The target was a protein from Actinoplanes annotated as a polyketide cyclase/dehydrase/lipid transport protein, or possibly one domain of it.

Target sequence: MSTIHFTETSTATPEQLLAGITDFGPGRQELFANSSDAGLRVHGSGPDWADVTEGAGGVWERLRYDWSDPRRIVMTTTDSNLWGGNSGHTYTLTPLPDGTTRLDAVVVRDGKNLKGKVTGLLLGSVAKGALGKALHNTVKAIEARHAVAR

Starting binder, an 83-residue minibinder: DDDDDDDDDDDLSELLEKLGAAKAALDQGDDGYFDAFIEAIEEHDSEAAREFLEIVSEDPDVDREEIRDLVRIAIDVILNGAF

Predicted structure:
Amino acid sequence: MSTIHFTETSTATPEQLLAGITDFGPGRQELFANSSDAGLRVHGSGPDWADVTEGAGGVWERLRYDWSDPRRIVMTTTDSNLWGGNSGHTYTLTPLPDGTTRLDAVVVRDGKNLKGKVTGLLLGSVAKGALGKALHNTVKAIEARHAVAR
Amino acid sequence: DDDDDDDDDDDLSELLEKLGAAKAALDQGDDGYFDAFIEAIEEHDSEAAREFLEIVSEDPDVDREEIRDLVRIAIDVILNGAF
């Protein structure tokens, strides 16, 4: 089991980041490459929660989203072909005095099988930077969505 | 004059580019995909490459199709940023 921390600073507001992260409609894959339109399935949702399956490239996980605190998005892995145990993600959104927002992402991965263990090994070692870049790209895509407000 | 040819960002970009090439080879049925994958990992982290090879070579039940599937999934998770 591994826990990885990422931090990003964004020109988007906490509300804009939340709206992007919790938008399960078509085009979500433009924000999250691991959530292809073909692999996305909404099992249920409410005003501050969602139960979804997300996947791309033969990897999928079912996540229970909870944003009852709109500054803290908790994503619990309830099923996956790779991840089990206490796997999940938590995004914390902190408005800063200069008008930007800090996003802190805590990612917990517990590989439950050979594929999960090998993939987790590579992500925690050779590809840790790739995970940070992916979060950066997600944040930039959300910013771009709101920079062109017409 | 602040032209740099570095650094961690260049190394990461090169890793991702090489993994993309390995994915393309894999999708085309090119048996060279495995060497391309291992080279990409080894150039960035030789210990990770060694551990991967130990895992797949020590299990006699891991066949070519399972190795192909392991490599495909690993590349996809890394390229898609499954964080």

The site lay along the target's largely nonpolar helical stretch from L114 to L135, with neighbouring strands and the loops around N34 and G57. All structures and binding effects were computed rather than measured, so they could be mistaken. Each step made substitutions in the working design, the best binder up to that point, and was compared with it.

The first step, D9→Y + N80→T, left predicted binding about the same. Binder position 9 had no lasting contact as either aspartate or tyrosine. At position 80, a light touch on several target loop residues became packing against A33, a small change that brought no evident benefit. The pair was not kept.

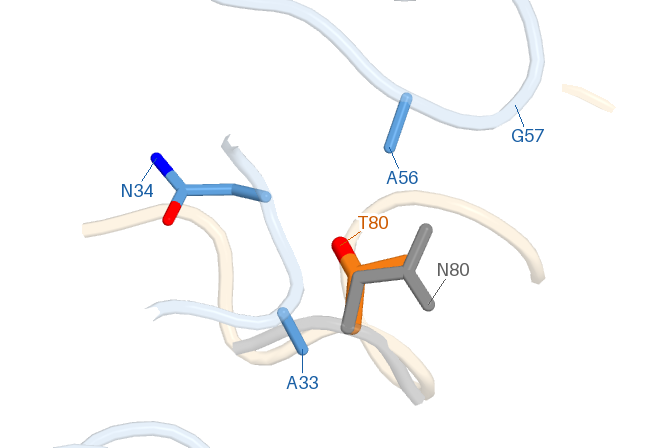
N80→T near target A33, N34, A56 and G57, with the old side chain gray, the new one orange and target residues blue. These views use one predicted model apiece and draw its polar contacts as dashes; the text counts only contacts that most of the models share.

Predicted binding improved after A74→N + A82→S. In the binder's fourth helix, A74 had only grazed target T119 and L122, whereas asparagine packed against both and hydrogen-bonded to T119. In the binder's tail, serine turned a glancing contact with target N34 into packing. An amide suits a threonine hydroxyl and may have helped secure the helix, although either substitution could have contributed. Both entered the working design.

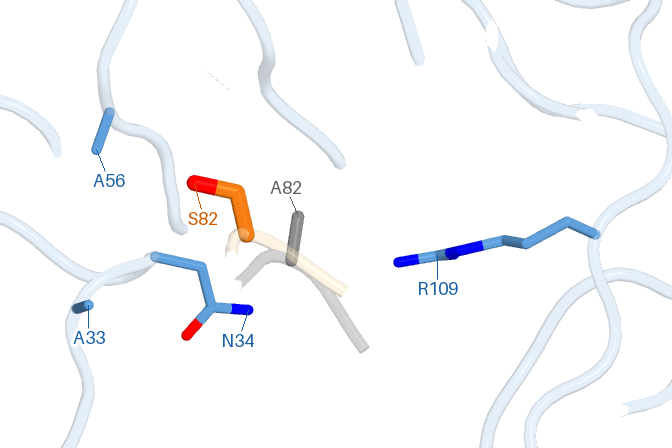
A82→S beside target A33, N34, A56 and R109.

Within the binder, D45→T + L70→Y sharply decreased predicted affinity. Binder D45 had rested on target V126, and L70 on target K115 and V118. The variant could not be placed on the target with confidence, so its contacts were unknown. Tyrosine may have been too bulky for the space leucine filled. The pair was dropped.

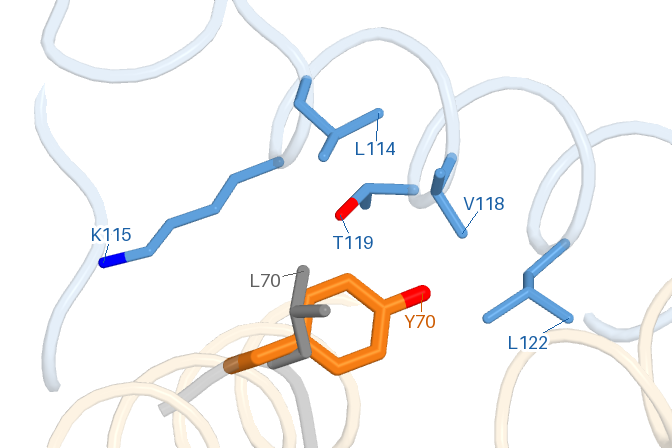
L70→Y with target L114, K115, V118, T119 and L122.

Following S82→P + F83→Q, the modelled complex bound about as well as before. Proline left target N34 for L123, A130 and L131. Glutamine gave up the phenylalanine's nonpolar contacts with target L131, A134 and L135, but packed on N34 and hydrogen-bonded to E54 and, through the backbone, R109. The tail seemed able to trade one arrangement for another, and the working design stayed as it was.

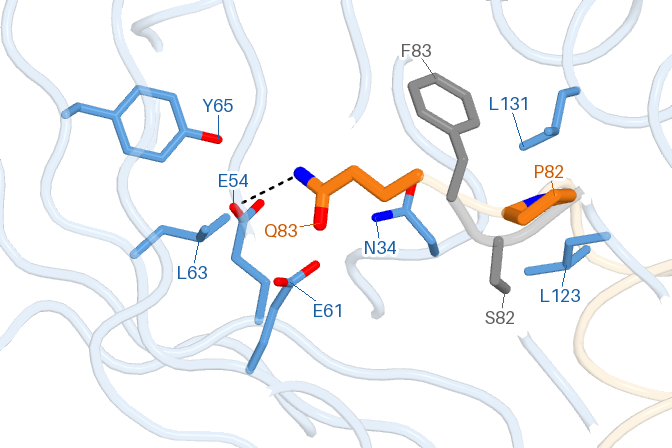
S82→P + F83→Q among target residues including N34, E54, L123 and L131.

With L12→E + E66→D, the binder was predicted to bind more weakly. L12, in its first helix, had covered target G129, A130 and K133, while glutamate reached only G129. The shorter acid at position 66 lost a faint contact with target L114 and K115, and binder D45 slipped off target V126. Placing a charge against small nonpolar residues may have been costly. Neither substitution was retained.

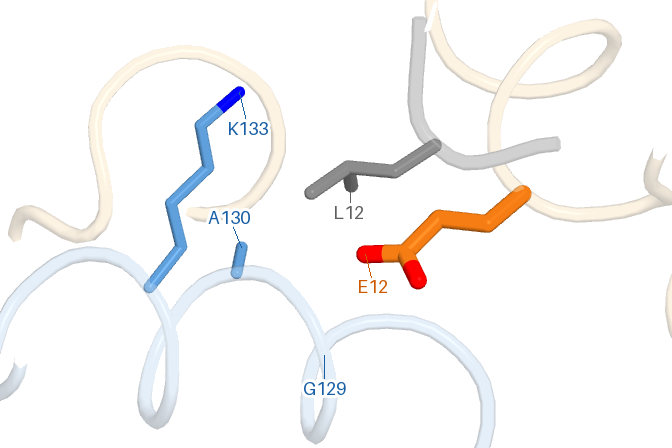
L12→E facing target G129, A130 and K133.

For I55→F + L70→S, the computed consequence was much poorer binding. Phenylalanine in the binder's third helix added target L114 to the existing contact with V118. Serine at position 70, however, lost target V118 and scarcely reached K115. A small polar group probably left this nonpolar patch poorly covered, though the ring could also have fitted badly. The variant was discarded.

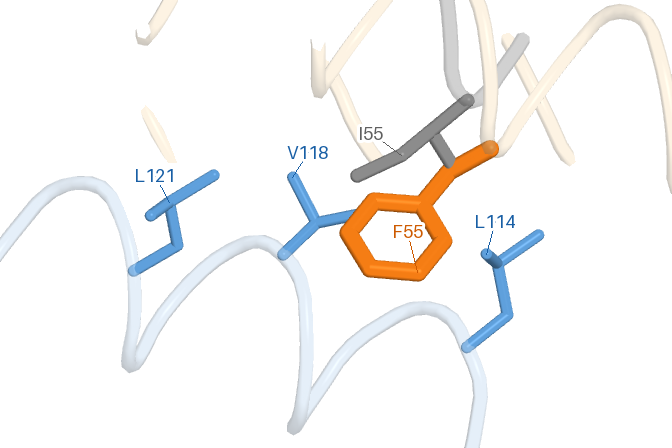
I55→F alongside target L114, V118 and L121.

In terms of predicted binding, the A48→L + N80→Q variant was impaired. Leucine packed on target L121 and L122 where alanine had made only light contact, and glutamine settled on target A56. Nearby, binder D45 exchanged its packing on target V126 for a hydrogen bond to S125. The added contacts did not explain the decline, although leucine may have displaced its neighbours. The pair was set aside.

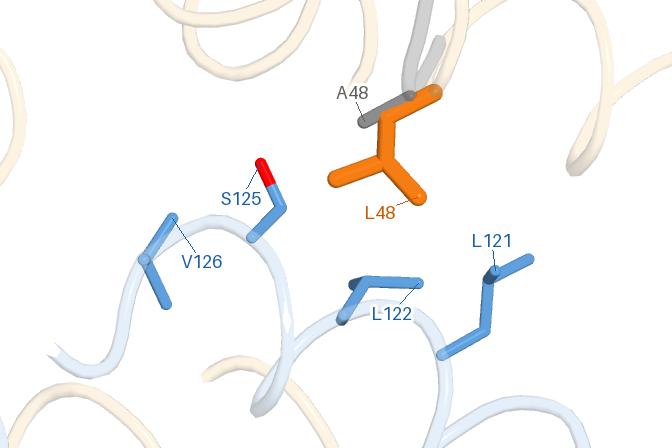
A48→L opposite target L121, L122, S125 and V126.

Modelled binding deteriorated after D45→G + I78→T. Glycine largely gave up target V126, and threonine only brushed target A127, where isoleucine had packed. The binder's second and third helices also shifted, gaining contacts with target L114 and L122 while losing others with V118, L121 and V126. Trimming both side chains plausibly removed support that held the helices in register. D45 and I78 stayed.

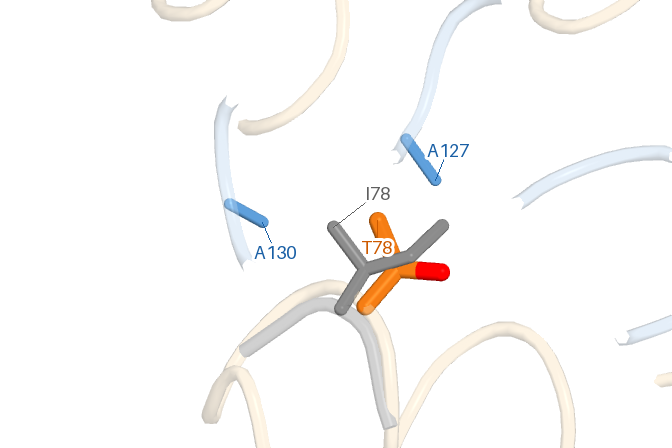
I78→T next to target A127 and A130.

The combination L12→M + S82→L made little difference to predicted affinity. Leucine in the tail extended the contact from target N34 to A33 and A56, while binder contacts with target G57, K115 and V126 lapsed. Methionine, like glutamate earlier, retained only target G129, so that shrinkage alone was unlikely to explain the earlier decline. The working design was unchanged.

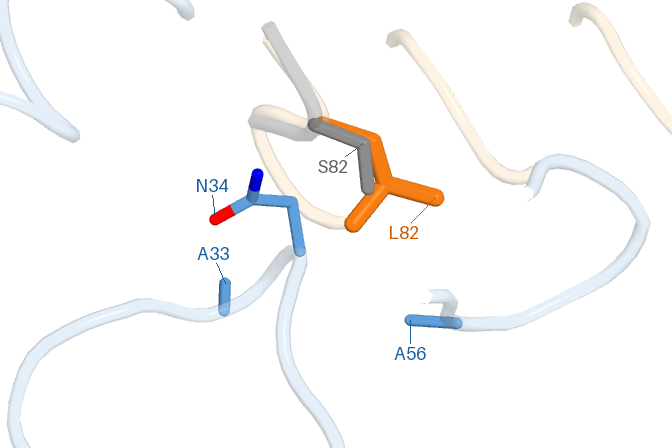
S82→L beside target A33, N34 and A56.

Following I55→L + L70→I, the complex showed better predicted binding. Binder position 55 still lay on target V118, and position 70 added target L114 to K115 and V118. D59 and V62, in the binder's connecting loop, also closed onto L114, although some fourth-helix contacts were lost. Each substitution only moved a side-chain branch, suggesting that shape improved the fit around this patch. Both were carried forward.

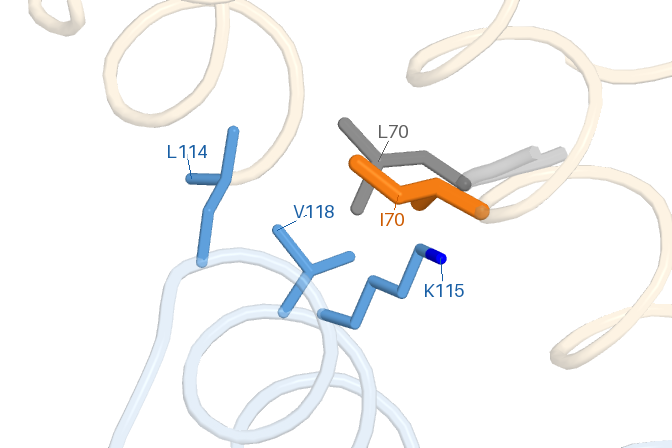
L70→I against target L114, K115 and V118.

Carrying E51→V + V56→R, the binder was expected to bind far more weakly than the working design. Valine still packed on target L121, as glutamate had, but arginine lost the slight contact of position 56 with target V118. Binder D59 and V62 left target L114, and V77 left target L123, despite gains around L122 and S125. A long charged side chain or a helix-disfavouring valine may have disturbed the binder's own packing. The pair was rejected.

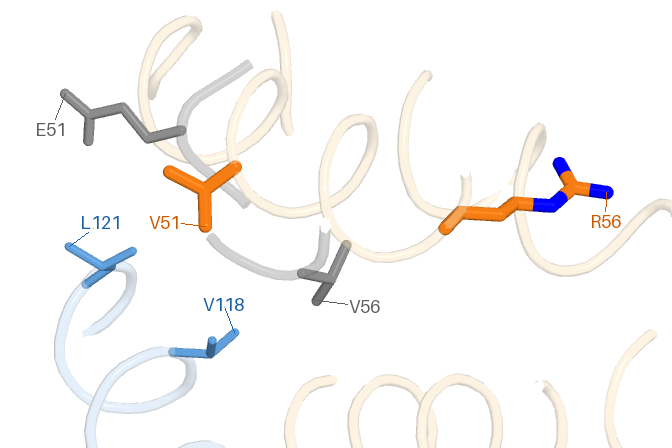
E51→V + V56→R near target V118 and L121.

The next step, H44→I + G81→P, strengthened predicted binding. Isoleucine in the second helix kept the contact with target V126, offering it a wholly nonpolar partner. Proline packed on target A130, which glycine had hardly touched, and may have stiffened the tail. Binder F37 gained target L122, I78 packed on target A127, and S82 hydrogen-bonded to target N34. The two substitutions joined the working design, their separate contributions unresolved.

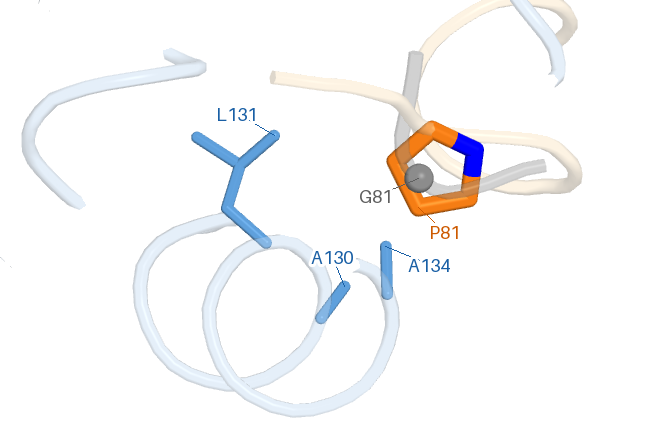
G81→P by target A130, L131 and A134.

The A48→V + D69→E variant was essentially unchanged in modelled binding. Valine packed on target L121, S125 and V126, which alanine had only skimmed, but binder L15 lost V126. Glutamate at position 69 still touched target K115 without forming the aspartate's salt bridge. Gains and losses may have cancelled, and the pair was not adopted.

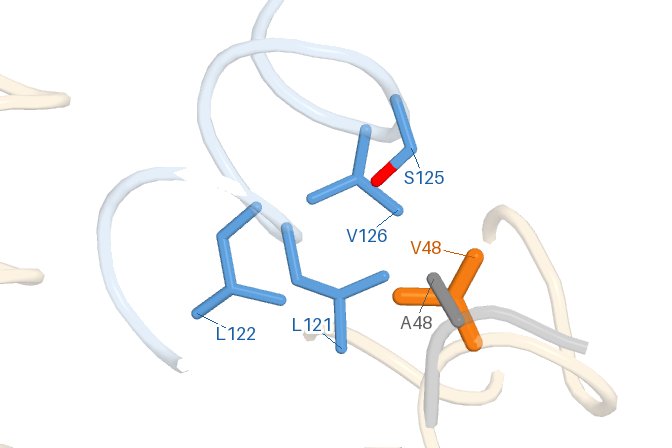
A48→V facing target L121, L122, S125 and V126.

Predicted binding fell steeply after L55→M + P81→D. Methionine reached target L114 and K117 as well as V118. Aspartate gave up the proline's packing on target A130, and binder S82 and V77 lost target N34 and L123, respectively. A more flexible, charged tail was one plausible cause. Yet position 55 had again gained contacts in a much poorer variant, so a longer reach there could also have been unhelpful. Neither was kept.

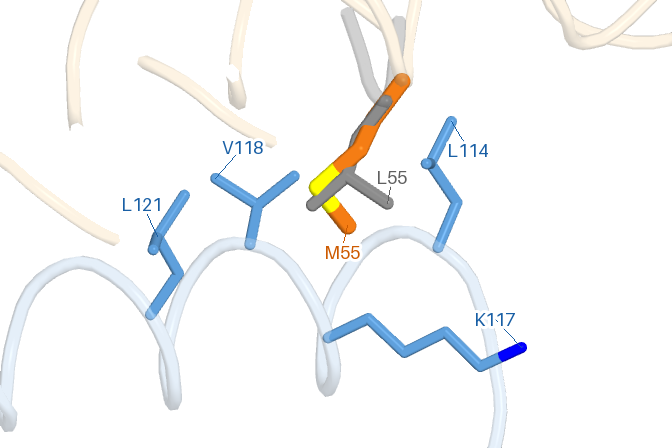
L55→M with target L114, K117, V118 and L121.

Introducing I70→L + N74→T greatly reduced computed affinity. Leucine touched the same target residues as isoleucine, but binder D59 and V62 withdrew from target L114. The shorter threonine kept target L122 while losing both the packing and the hydrogen bond to T119. The step thus undid features of two earlier gains, and either loss could have mattered. I70 and N74 remained.

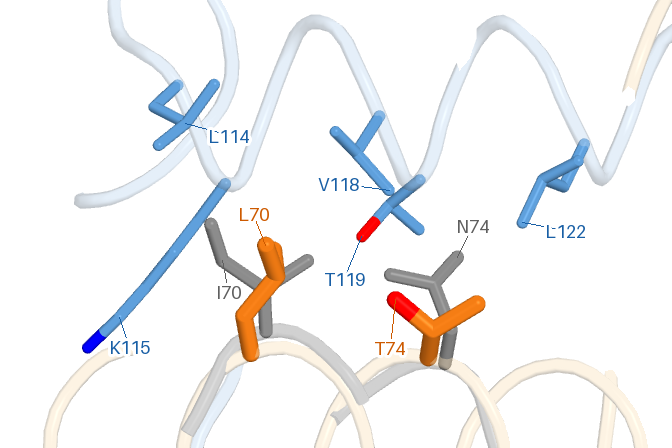
I70→L + N74→T against target L114, K115, V118, T119 and L122.

Following D3→L + V77→I, predicted binding held level. Binder position 3 stayed clear of the target, and isoleucine packed on target L123 just as valine had. A few contacts appeared elsewhere, while binder S82 lost its backbone hydrogen bond to target R109. The extra carbon seemed tolerated but unnecessary, and the pair was not taken up.

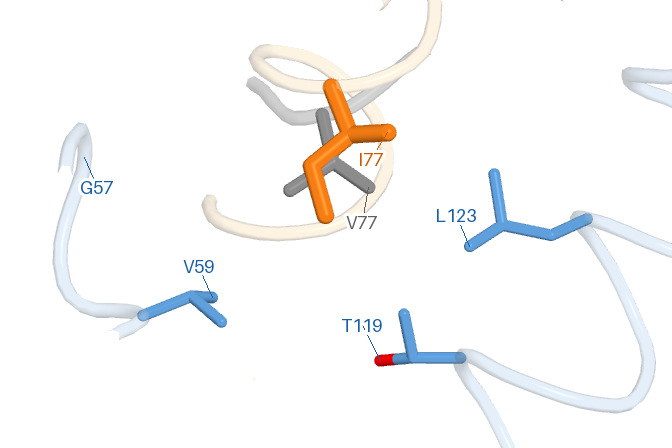
V77→I near target G57, V59, T119 and L123.

With A48→V + F83→Q, the binder was predicted to bind about as strongly as the working design. Valine made the same contacts as before. Binder F83 had nestled among target F6, Y91, A105, V107, L131 and L135, with a backbone hydrogen bond to H89, whereas glutamine touched the area only lightly. The contacts did not explain why so large a loss cost so little. The variant was not carried forward.

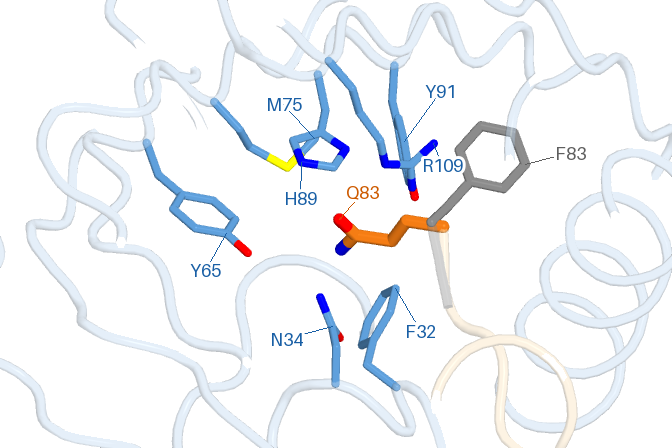
F83→Q among target residues including F32, N34, H89, Y91 and R109.

For D3→L + A48→V, the expected result was again comparable binding. With position 3 away from the interface, this step nearly isolated the valine, which once more gained target L121, S125 and V126 as binder L15 lost V126. Valine therefore appeared neutral in itself, and unlikely to have masked a large penalty from F83→Q. The working design kept D3 and A48.

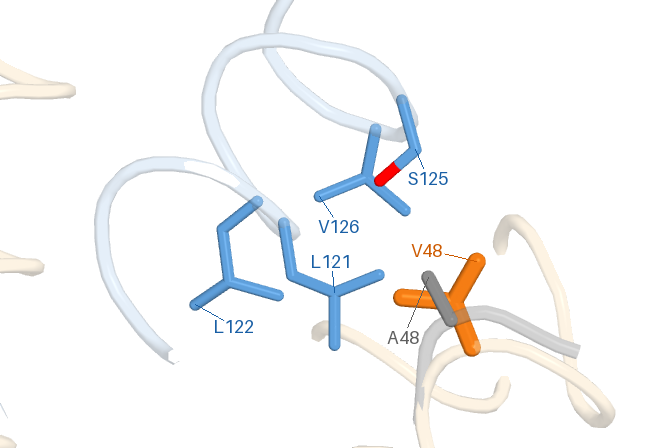
A48→V alongside target L121, L122, S125 and V126.

Predicted binding of the D69→W + N74→A variant was severely impaired. Tryptophan packed on target L82 and K115 but could not form the salt bridge. Alanine lost target T119 and barely reached L122, and several contacts shifted along the target's helical stretch. Since the salt bridge had been lost earlier at little apparent cost, removing the asparagine was the likelier cause, though the bulky ring may have contributed. The pair was dropped.

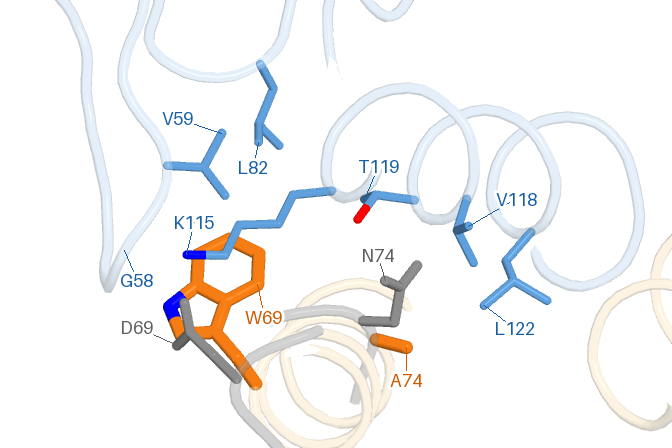
D69→W + N74→A with target residues including L82, K115, T119 and L122.

The best design overall combined H44→I + I55→L + L70→I + A74→N + G81→P + A82→S. It was predicted to bind far better than the starting binder, with a confidently modelled interface.

Final sequence: DDDDDDDDDDDLSELLEKLGAAKAALDQGDDGYFDAFIEAIEEIDSEAAREFLELVSEDPDVDREEIRDIVRINIDVILNPSF

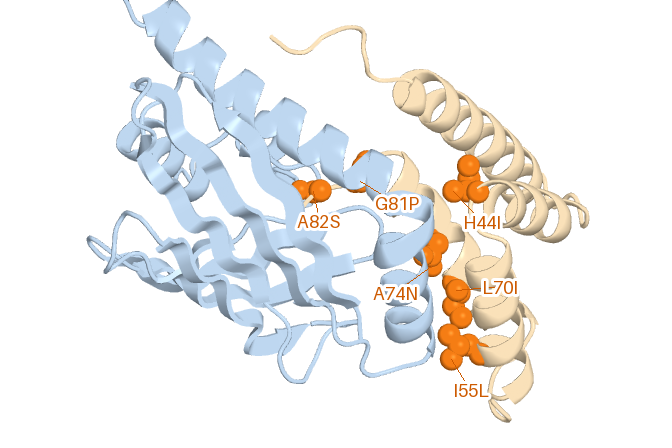
The final complex, with the target pale blue, the binder pale orange and side chains that differ from the start shown as orange spheres.

Taken together, the predictions favored a binder that covered the target's helical stretch with well-fitted aliphatic side chains: binder L55 and I70 around target L114 and V118, I44 on target V126, and V77 and I78 on target L123 and A127. They also favored binder N74 hydrogen-bonding to target T119, P81 against target A130, a nonpolar residue at position 12, and retention of D45. Binder positions 82 and 83 were more forgiving, even though F83 was extensively packed, and position 48 accepted alanine or valine.

The predictions argued against tyrosine or serine at binder position 70, phenylalanine or methionine at 55, leucine at 48, shorter side chains at 74, acidic residues at 12 or 81, and the combination of V51 with R56. Because substitutions came in pairs, these preferences remained inferences. Across the steps, shape and a well-placed hydrogen bond appeared to matter more than simply touching more of the target.